Interviewer: What is the target?

Designer: An actinomycete protein containing the ligand-binding domain of an AsnC/Lrp transcription regulator. The site spans a helical stretch, a strand and nearby loops. All structures and outcomes here are computed, and no affinity is measured.

Interviewer: The target sequence is: MVDPAAVGLGFEVLVNVTMEREDSATIGEFETALAAVREVRHAERLFGDPDYLLRVVTADLAGYAVLRDEKLATLPGVQRMTSTIVMKRIVEDRPLPVGPVHGTVRARPRRRQP

The starting antibody Fv is: VH: QVQLQQSGADLVRPGASVKLSCTASGFTSDGLNMHWVKQRPEQGLEWIGRIHLGNGNTKYAPKFQDKATLTADTSSNTAYLQLSSLTSEDTAVYYCGRLAEDGSWGQGTTLTVSS VL: DIVMTQSQKLMSTSVGDRVSITCKASQIDVDDVAWYQQKPGQSPKPLIYLDFARYTGVPDRFTGSGSGTDFTLTINNVQSDDLADYFCLQTAQTPYTFGAGTKLELK

Backbone model:
């Protein structure tokens, strides 16, 4: 996997999205459009609020501002969007802890919104 | 750097319609969303809506859904704000602007609605 | 709609001072706040986006901060050229909404 920083995409933002409506048509349109946004590295639909958590990468903060206004805020059905800049990654893609080996659990921690 | 040139001041009668323009020029590698804002001294700044100059997609503030129509001409990089059924409440300065990277605003267009 | 409240409509200051202009959102998780400067007869000039980021060309003495509902534009070492109206704008949720503005003037 290519390190985003090595190709000039080292700016990472976690984006929380709240939808206007939760009907299947609205969700389907949003998810289809979201899948086309190449800067989105990771996207999860959540139970509760927010409805989605996105991890996006850009070259810099100004590039994120353009991405947000141009491609993210205009996704169909978006009511609210909040941005959390990633300052440091402490644990990434750690190997899974597997049984029956008696050892420490090696689970990827969920990122916390500040 | 992008420059935003707005149409000149206009004086119109109540009940009429007017179409204000905003032309983007200069080198742009950024997004194509153009935002419109109304400013009155006592009411401050109000976001009217946005239009994407490339595909014409719009979003309006609910307050302006029945007052404003946003259109665009992609061949000339021009956004338009049409205001209908004009009243004295529509007397204001209208700005076009970009909220992204450079945050540029046009010079403003003064609209006066007078009987 | 999210209401952005700038409780101070007028602030008096002196050249060289540090001034903090506040803006409060009517609900939590508003974290895409911008700040603008406007002088009489001119269009708004961008200062800050995404709460803390300066637009290109904006001097370091302008800083943005805050989170949740409370946002602040701080001007260090105020200069006479900084005397203007200042507005916050939230872009987290449509319709986007501005604060009513804070006028900064000399004592």
């Amino acid at each position: 996997m290519v390190d985003p920083a090595a190709v000039g995409l080292g700016f990472e933002v976690l984006v929380n999205v709240t939808m206007e409506r939760e009907d299947s048509a609205t969700i389907g349109e949003f998810e289809t459009a979201l899948a086309a946004v190449r800067e989105v590295r990771h996207a999860e639909r959540l139970f509760g609020d927010p409805d989605y958590l996105l991890r996006v990468v850009t070259a810099d903060l100004a590039g994120y501002a353009v991405l947000r206004d141009e491609k993210l805020a205009t996704l169909p059905g978006v009511q609210r969007m909040t941005s959390t800049i990633v300052m440091k990654r402490i644990v990434e893609d750690r190997p899974l802890p597997v049984g029956p080996v008696h050892g420490t659990v090696r689970a990827r921690p969920r990122r916390r919104q500040p | 750097q992008v420059q935003l040139q707005q149409s000149g001041a206009d004086l119109v009668r109540p009940g009429a319609s007017v179409k204000l323009s905003c032309t983007a020029s200069g080198f742009t590698s950024d997004g194509l969303n153009m935002h419109w804002v109304k400013q009155r001294p006592e009411q401050g700044l109000e976001w009217i809506g946005r239009i994407h100059l490339g595909n014409g997609n719009t979003k309006y503030a609910p307050k302006f859904q029945d007052k404003a129509t946003l259109t665009a001409d992609t061949s000339s990089n021009t956004a338009y704000l049409q205001l209908s059924s004009l009243t004295s409440e529509d007397t204001a300065v209208y700005y076009c602007g970009r909220l992204a990277e450079d945050g540029s605003w046009g010079q403003g267009t003064t609209l006066t609605v007078s009987s | 709609d999210i209401v952005m409240t700038q409780s101070q409509k007028l602030m008096s200051t002196s050249v060289g001072d540090r001034v903090s202009i506040t803006c409060k959102a009517s609900q939590i998780d508003v974290d895409d706040v911008a700040w603008y400067q406007q002088k009489p007869g001119q269009s708004p000039k961008p200062l800050i986006y995404l709460d803390f980021a300066r637009y290109t060309g904006v001097p370091d003495r302008f800083t943005g901060s805050g989170s949740g509902t409370d946002f602040t534009l701080t001007i260090n070492n105020v200069q006479s050229d900084d005397l203007a109206d200042y507005f916050c704008l939230q872009t987290a949720q449509t319709p986007y909404t501005f604060g009513a503005g804070t006028k900064l003037e000399l004592k």

Numbering runs sequentially along each chain. H: and L: mark the antibody's heavy and light chains; unprefixed residues are the target's.

The first variant combines H: alanine 100 to asparagine, L: aspartate 29 to glutamate, L: tyrosine 49 to valine and L: threonine 91 to aspartate. What do the original residues touch?

Designer: H:Ala100 rests on Val66, L:Asp29 grazes Arg80 and Thr82, L:Tyr49 covers Leu61 and Ala65, and L:Thr91's backbone hydrogen-bonds to Arg68. Predicted binding is greatly reduced against the parent, our best design so far. No reliable pose emerges, so blame cannot be assigned.

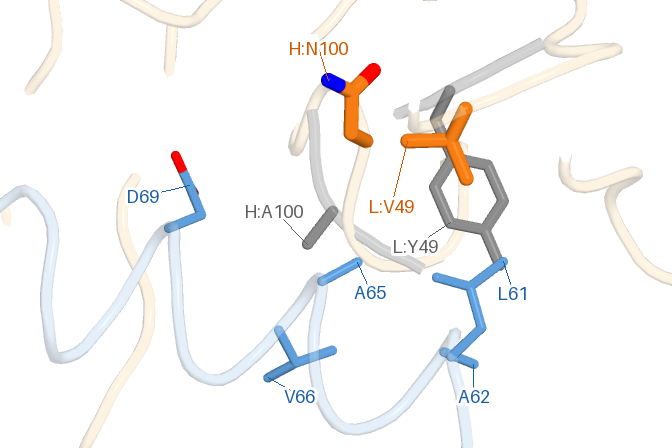
L: tyrosine 49 to valine and H: alanine 100 to asparagine near Leu61, Ala65 and Val66, with old side chains gray, new ones orange and target residues blue. Throughout, dashed lines are the polar contacts of just the one model drawn; only those that persist from model to model count as bonds in the text.

Interviewer: What about H: histidine 35 to arginine with H: alanine 100 to isoleucine?

Designer: H:His35 hydrogen-bonds to Asp69, and H:Ala100 meets Val66. The calculation strongly disfavors the pair. The pose is uncertain, though either larger side chain might crowd the helix.

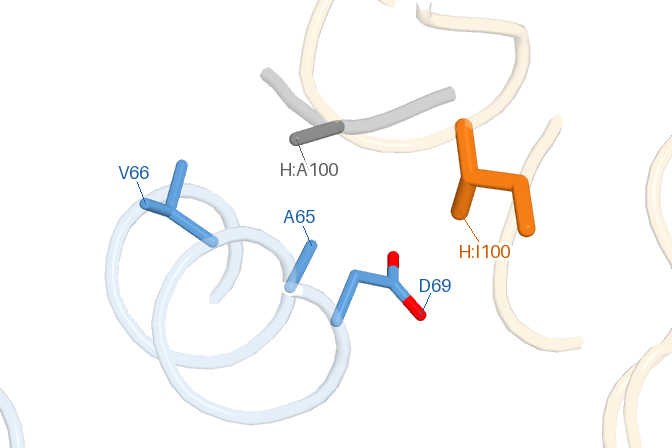
H: alanine 100 to isoleucine beside Ala65, Val66 and Asp69.

Interviewer: And L: aspartate 29 to tyrosine with L: tyrosine 96 to histidine?

Designer: The originals make only glancing contact, L:Asp29 with Arg80 and Thr82, L:Tyr96 with Ala73. The variant is predicted to be deleterious. It has no dependable pose, and those faint contacts don't explain why.

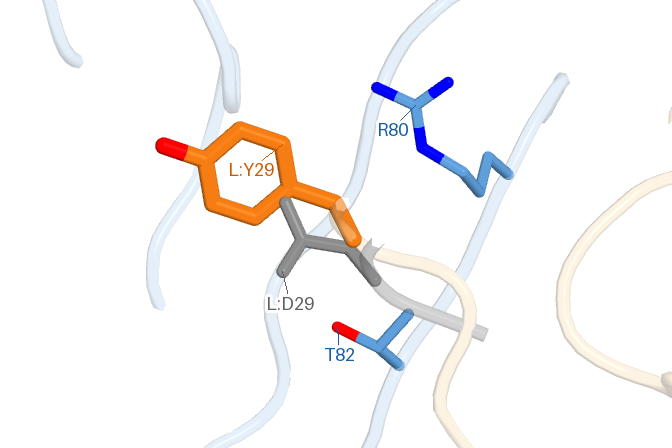
L: aspartate 29 to tyrosine near Arg80 and Thr82.

Interviewer: H: alanine 100 to leucine, together with L: glutamine 93 to serine?

Designer: H:Ala100 sits on Val66, while L:Gln93 lies against Gln79 and Arg80. This is predicted to destabilize the complex considerably. The binder's placement is unresolved; serine may be too short for the strand contacts, but neither mutation is isolated.

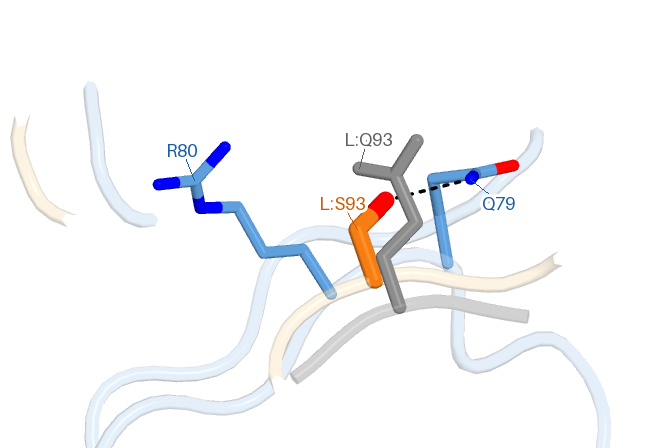
L: glutamine 93 to serine beside Gln79 and Arg80.

Interviewer: How does H: alanine 100 to serine fare with L: tyrosine 49 to glutamate?

Designer: Both originals touch nonpolar helix residues: Val66 for the alanine, Leu61 and Ala65 for the tyrosine. The result is computed to be very unfavorable. With no trustworthy pose, I can only suspect that this greasy surface suits polar or charged replacements poorly.

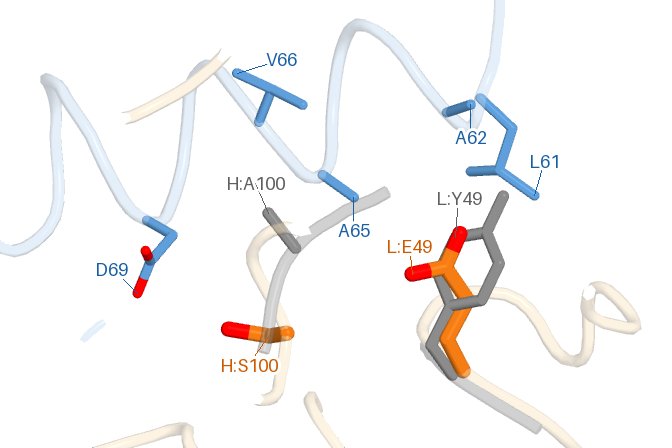
H: alanine 100 to serine and L: tyrosine 49 to glutamate, laid onto the parent's pose near Leu61, Ala65 and Val66.

Interviewer: Take L: phenylalanine 52 to isoleucine alone.

Designer: That CDR-L2 ring lies against Leu61 and Ile85. Predicted binding is sharply reduced, and no convincing pose remains. Isoleucine is also hydrophobic, so its branched shape may fit this parent badly.

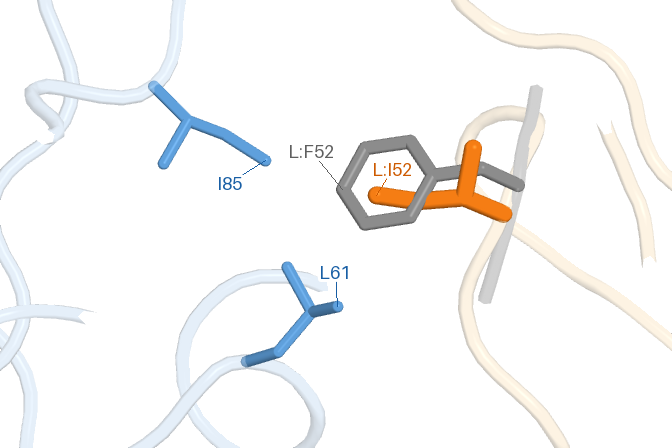
L: phenylalanine 52 to isoleucine beside Leu61 and Ile85.

Interviewer: And L: leucine 50 to arginine?

Designer: L:Leu50 nestles against Leu61 and Tyr64. The mutation is predicted to be highly deleterious. Its pose is unclear, but a long, charged side chain probably sits poorly on this hydrophobic patch, close to the positive Arg68.

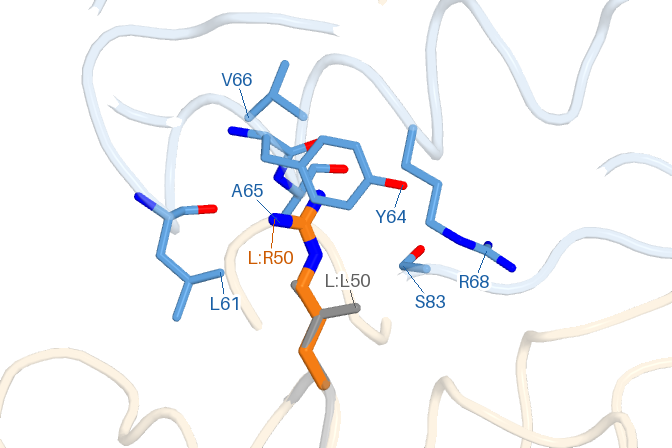
L: leucine 50 to arginine, laid onto the parent's pose near Leu61, Tyr64 and Arg68.

Interviewer: What does L: valine 30 to glycine do?

Designer: The valine, in CDR-L1, has no consistent target contact. The calculation favors the mutation, so this becomes the parent. Glycine just brushes Thr82 and Ser83, but neighboring L:Asp31 gains backbone pairing with Ser83, plus packing and a hydrogen bond at Ile85. Some packing on Thr82, Arg68 and Leu61 is lost. Glycine's flexibility probably lets the loop settle along the strand.

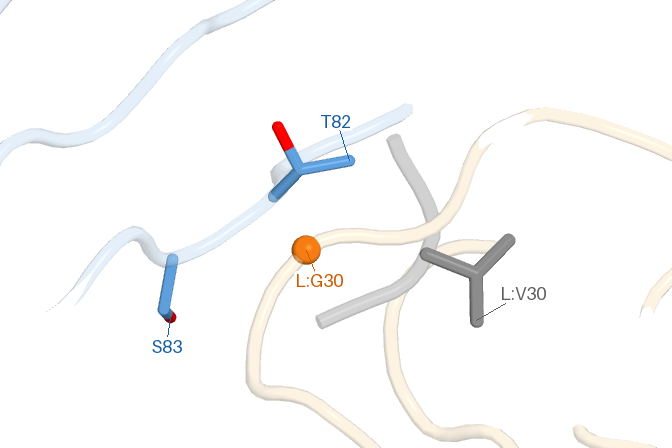
L: valine 30 to glycine near Thr82 and Ser83, with the old binder laid onto the new pose.

Interviewer: Next, L: aspartate 29 to glycine with L: glutamine 93 to aspartate?

Designer: L:Asp29 skims Arg80, and L:Gln93 packs against it. Together the mutations are predicted to stabilize the complex, and both carry forward. L:Asp93 forms a salt bridge with Arg80 and a hydrogen bond to Gln79, while L:Thr94 gains backbone bonds to Gln79. L:Asp31 loses its recently gained contacts, and L:Gly29 hardly touches the target. Charge pairing is a plausible cause, though the glycine may contribute.

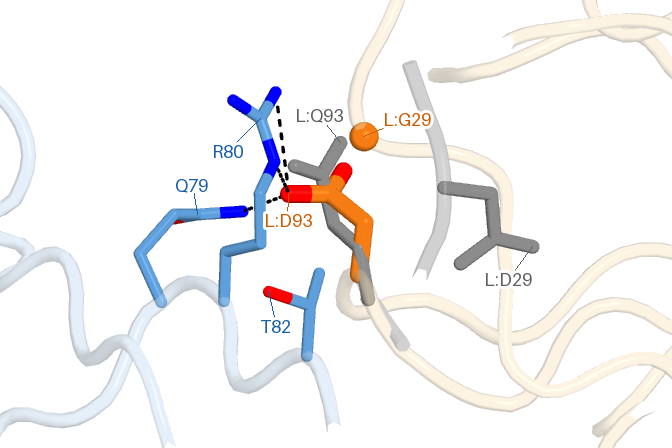
L: glutamine 93 to aspartate and L: aspartate 29 to glycine beside Gln79, Arg80 and Thr82.

Interviewer: Consider H: histidine 52 to phenylalanine, H: leucine 99 to isoleucine, L: aspartate 51 to glycine and L: threonine 94 to isoleucine.

Designer: H:His52 hydrogen-bonds to Glu70, H:Leu99 grazes Asp69, L:Asp51 has no stable contact, and L:Thr94 bonds to Gln79 through backbone and side chain. The set is predicted to be neutral, so the parent stays. H:Phe52 packs on Glu70 and Thr74 without the hydrogen bond, and L:Ile94 keeps only the backbone bonds. H:Arg98 gains a salt bridge to Glu70 while L:Asp93 loses its own, so gains and losses may cancel.

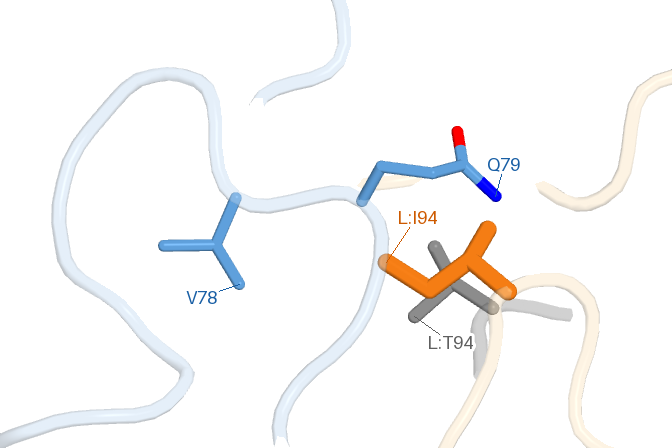
L: threonine 94 to isoleucine beside Val78 and Gln79.

Interviewer: And H: leucine 99 to isoleucine by itself?

Designer: The leucine only brushes Asp69. Predicted binding is essentially unchanged, and the mutation is not kept. Isoleucine is equally peripheral, which may be why. The H:Arg98 salt bridge to Glu70 reappears without evident benefit.

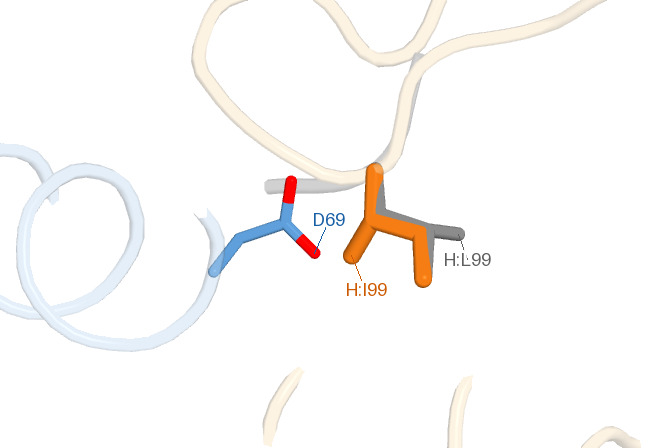
H: leucine 99 to isoleucine near Asp69.

Interviewer: What about H: asparagine 33 to tryptophan?

Designer: This CDR-H1 asparagine hydrogen-bonds to Asp69's backbone and, through its own backbone, to Glu70. The change is computed to be strongly unfavorable. Tryptophan retains the Asp69 backbone bond and packs on Asp69 and Thr74, but the Glu70 bond disappears, as does H:His35's bond to Asp69. Its bulk likely disrupts this polar network.

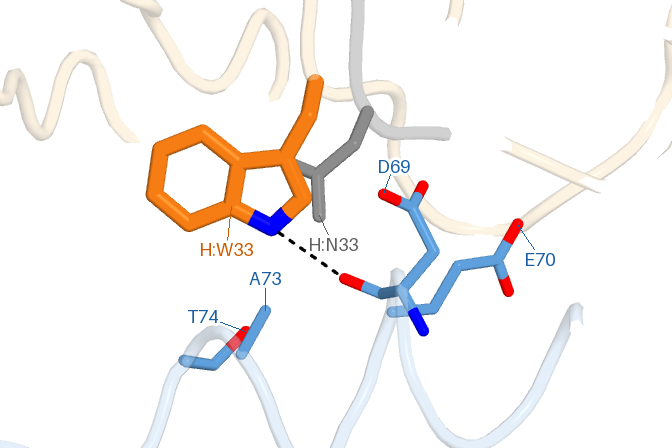
H: asparagine 33 to tryptophan among Asp69, Glu70, Ala73 and Thr74.

Interviewer: L: leucine 50 to tyrosine?

Designer: In this parent the leucine contacts Tyr64 and Ala65. The calculation disfavors tyrosine by a wide margin. The ring also reaches Leu61 and Ser83, but L:Asp32 stops packing on Arg68, and L:Phe52 on Leu61. Like arginine, it may be too large here, adding contacts at its neighbors' expense.

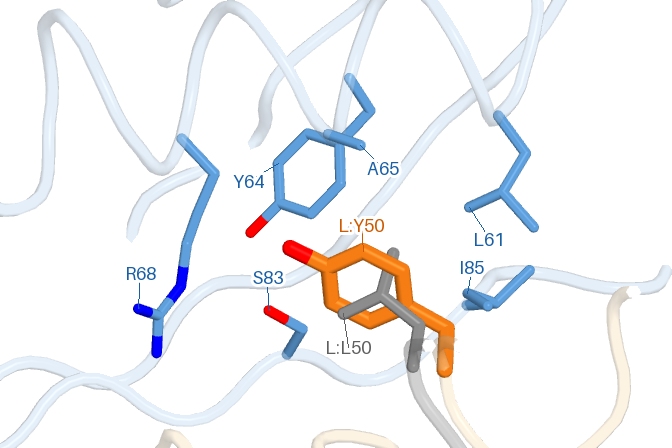
L: leucine 50 to tyrosine among Leu61, Tyr64, Ala65, Arg68 and Ser83.

Interviewer: Now H: alanine 100 to leucine, H: glutamate 101 to serine, L: phenylalanine 52 to serine and L: threonine 94 to isoleucine?

Designer: The two CDR-H3 residues now just graze the helix around Val66. L:Phe52 covers Leu61 and Ile85, and L:Thr94 bonds to Gln79. Predicted binding is improved, and all four mutations enter the parent. H:Leu100 packs on Asp69, H:Ser101 brushes it, L:Ser52 loses steady contact, and L:Ile94 retains the backbone bonds. H:Asn33 gains a hydrogen bond to Asp69 as H:His35 loses one, and L:Thr91 adds one to Arg68.

Removing glutamate near the acidic Asp69 might help, but no mutation can take sole credit. The earlier setbacks involving H:Leu100 and the loss of L:Phe52 suggest that context matters at both positions.

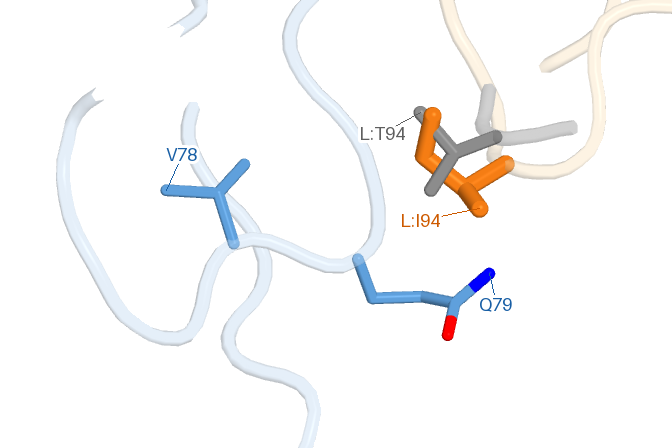
L: threonine 94 to isoleucine next to Val78 and Gln79.

Interviewer: H: histidine 52 to phenylalanine with H: asparagine 57 to glutamine?

Designer: Both originals skim Thr74, and the histidine also Glu70. The pair is predicted to be neutral, leaving the parent in place. Phenylalanine packs on both residues, and glutamine hydrogen-bonds to Thr74's backbone. Those added contacts may only offset the cost of burying polar surface.

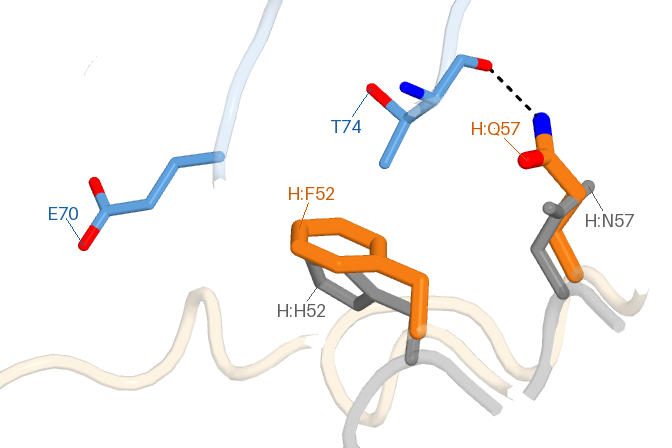
H: histidine 52 to phenylalanine and H: asparagine 57 to glutamine beside Glu70 and Thr74.

Interviewer: And H: histidine 52 to serine, H: leucine 100 to alanine, L: glycine 29 to aspartate and L: aspartate 93 to glutamine?

Designer: H:His52 and L:Gly29 touch lightly, H:Leu100 packs on Asp69, and L:Asp93 pairs with Arg80. This variant is predicted to destabilize the complex. Glutamine still hydrogen-bonds to Arg80 but cannot form the salt bridge, alanine loses the Asp69 packing, and serine has no steady contact. Those losses probably outweigh bonds gained elsewhere to Asp69 and Glu70, though the effects cannot be separated.

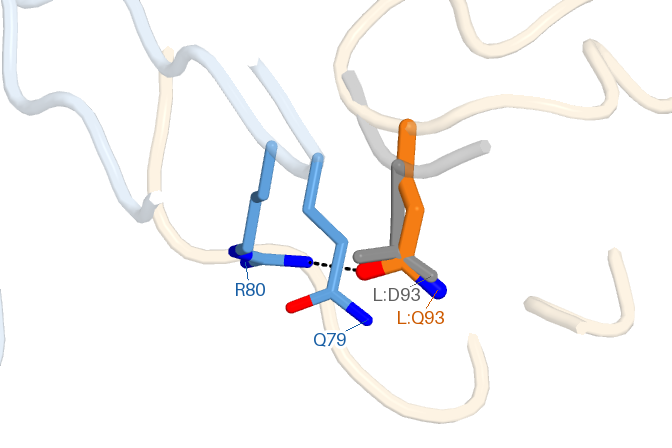
L: aspartate 93 to glutamine beside Gln79 and Arg80.

Interviewer: Which design is best overall?

Designer: The one carrying H:Leu100, H:Ser101, L:Gly29, L:Gly30, L:Ser52, L:Asp93 and L:Ile94. Its predicted binding is greatly improved over the start, and its interface is confidently modelled.

Its sequence is: VH: QVQLQQSGADLVRPGASVKLSCTASGFTSDGLNMHWVKQRPEQGLEWIGRIHLGNGNTKYAPKFQDKATLTADTSSNTAYLQLSSLTSEDTAVYYCGRLLSDGSWGQGTTLTVSS VL: DIVMTQSQKLMSTSVGDRVSITCKASQIGGDDVAWYQQKPGQSPKPLIYLDSARYTGVPDRFTGSGSGTDFTLTINNVQSDDLADYFCLQTADIPYTFGAGTKLELK

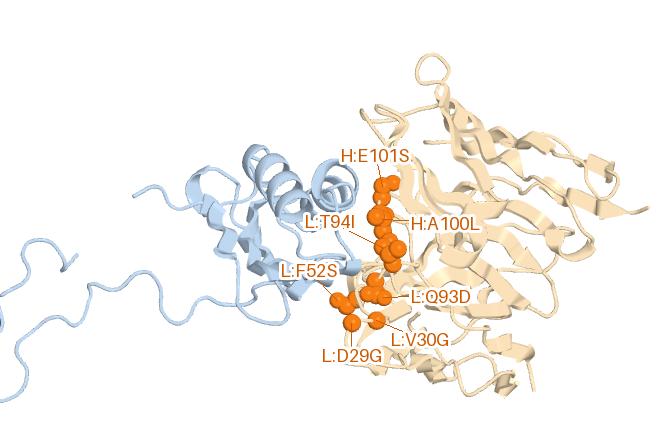
The final complex, with the target pale blue, the binder pale orange and side chains that differ from the start as orange spheres.

Interviewer: So what does this target want from a binder?

Designer: The predictions favor complementary charges: L:Asp32 at Arg68, L:Asp93 at Arg80 and H:Lys59 at Glu20. Along the strand, they favor backbone pairing from L:Ala92 and L:Ile94 to Met81 and Gln79, with flexible glycine at L:30. The patch around Leu61 and Tyr64 suits hydrophobic cover from L:Tyr49, L:Leu50 and L:Ala53. Asp69 takes a compact hydrogen-bonding partner, H:Asn33, alongside H:Leu100's packing, while H:Arg50 and L:Thr91 bond to Ala73's backbone and Arg68.

They argue against tryptophan at H:33, arginine or tyrosine at L:50 and, in the starting design, isoleucine at L:52. Extra contacts alone, such as those from CDR-H2 to Thr74, bring no predicted gain.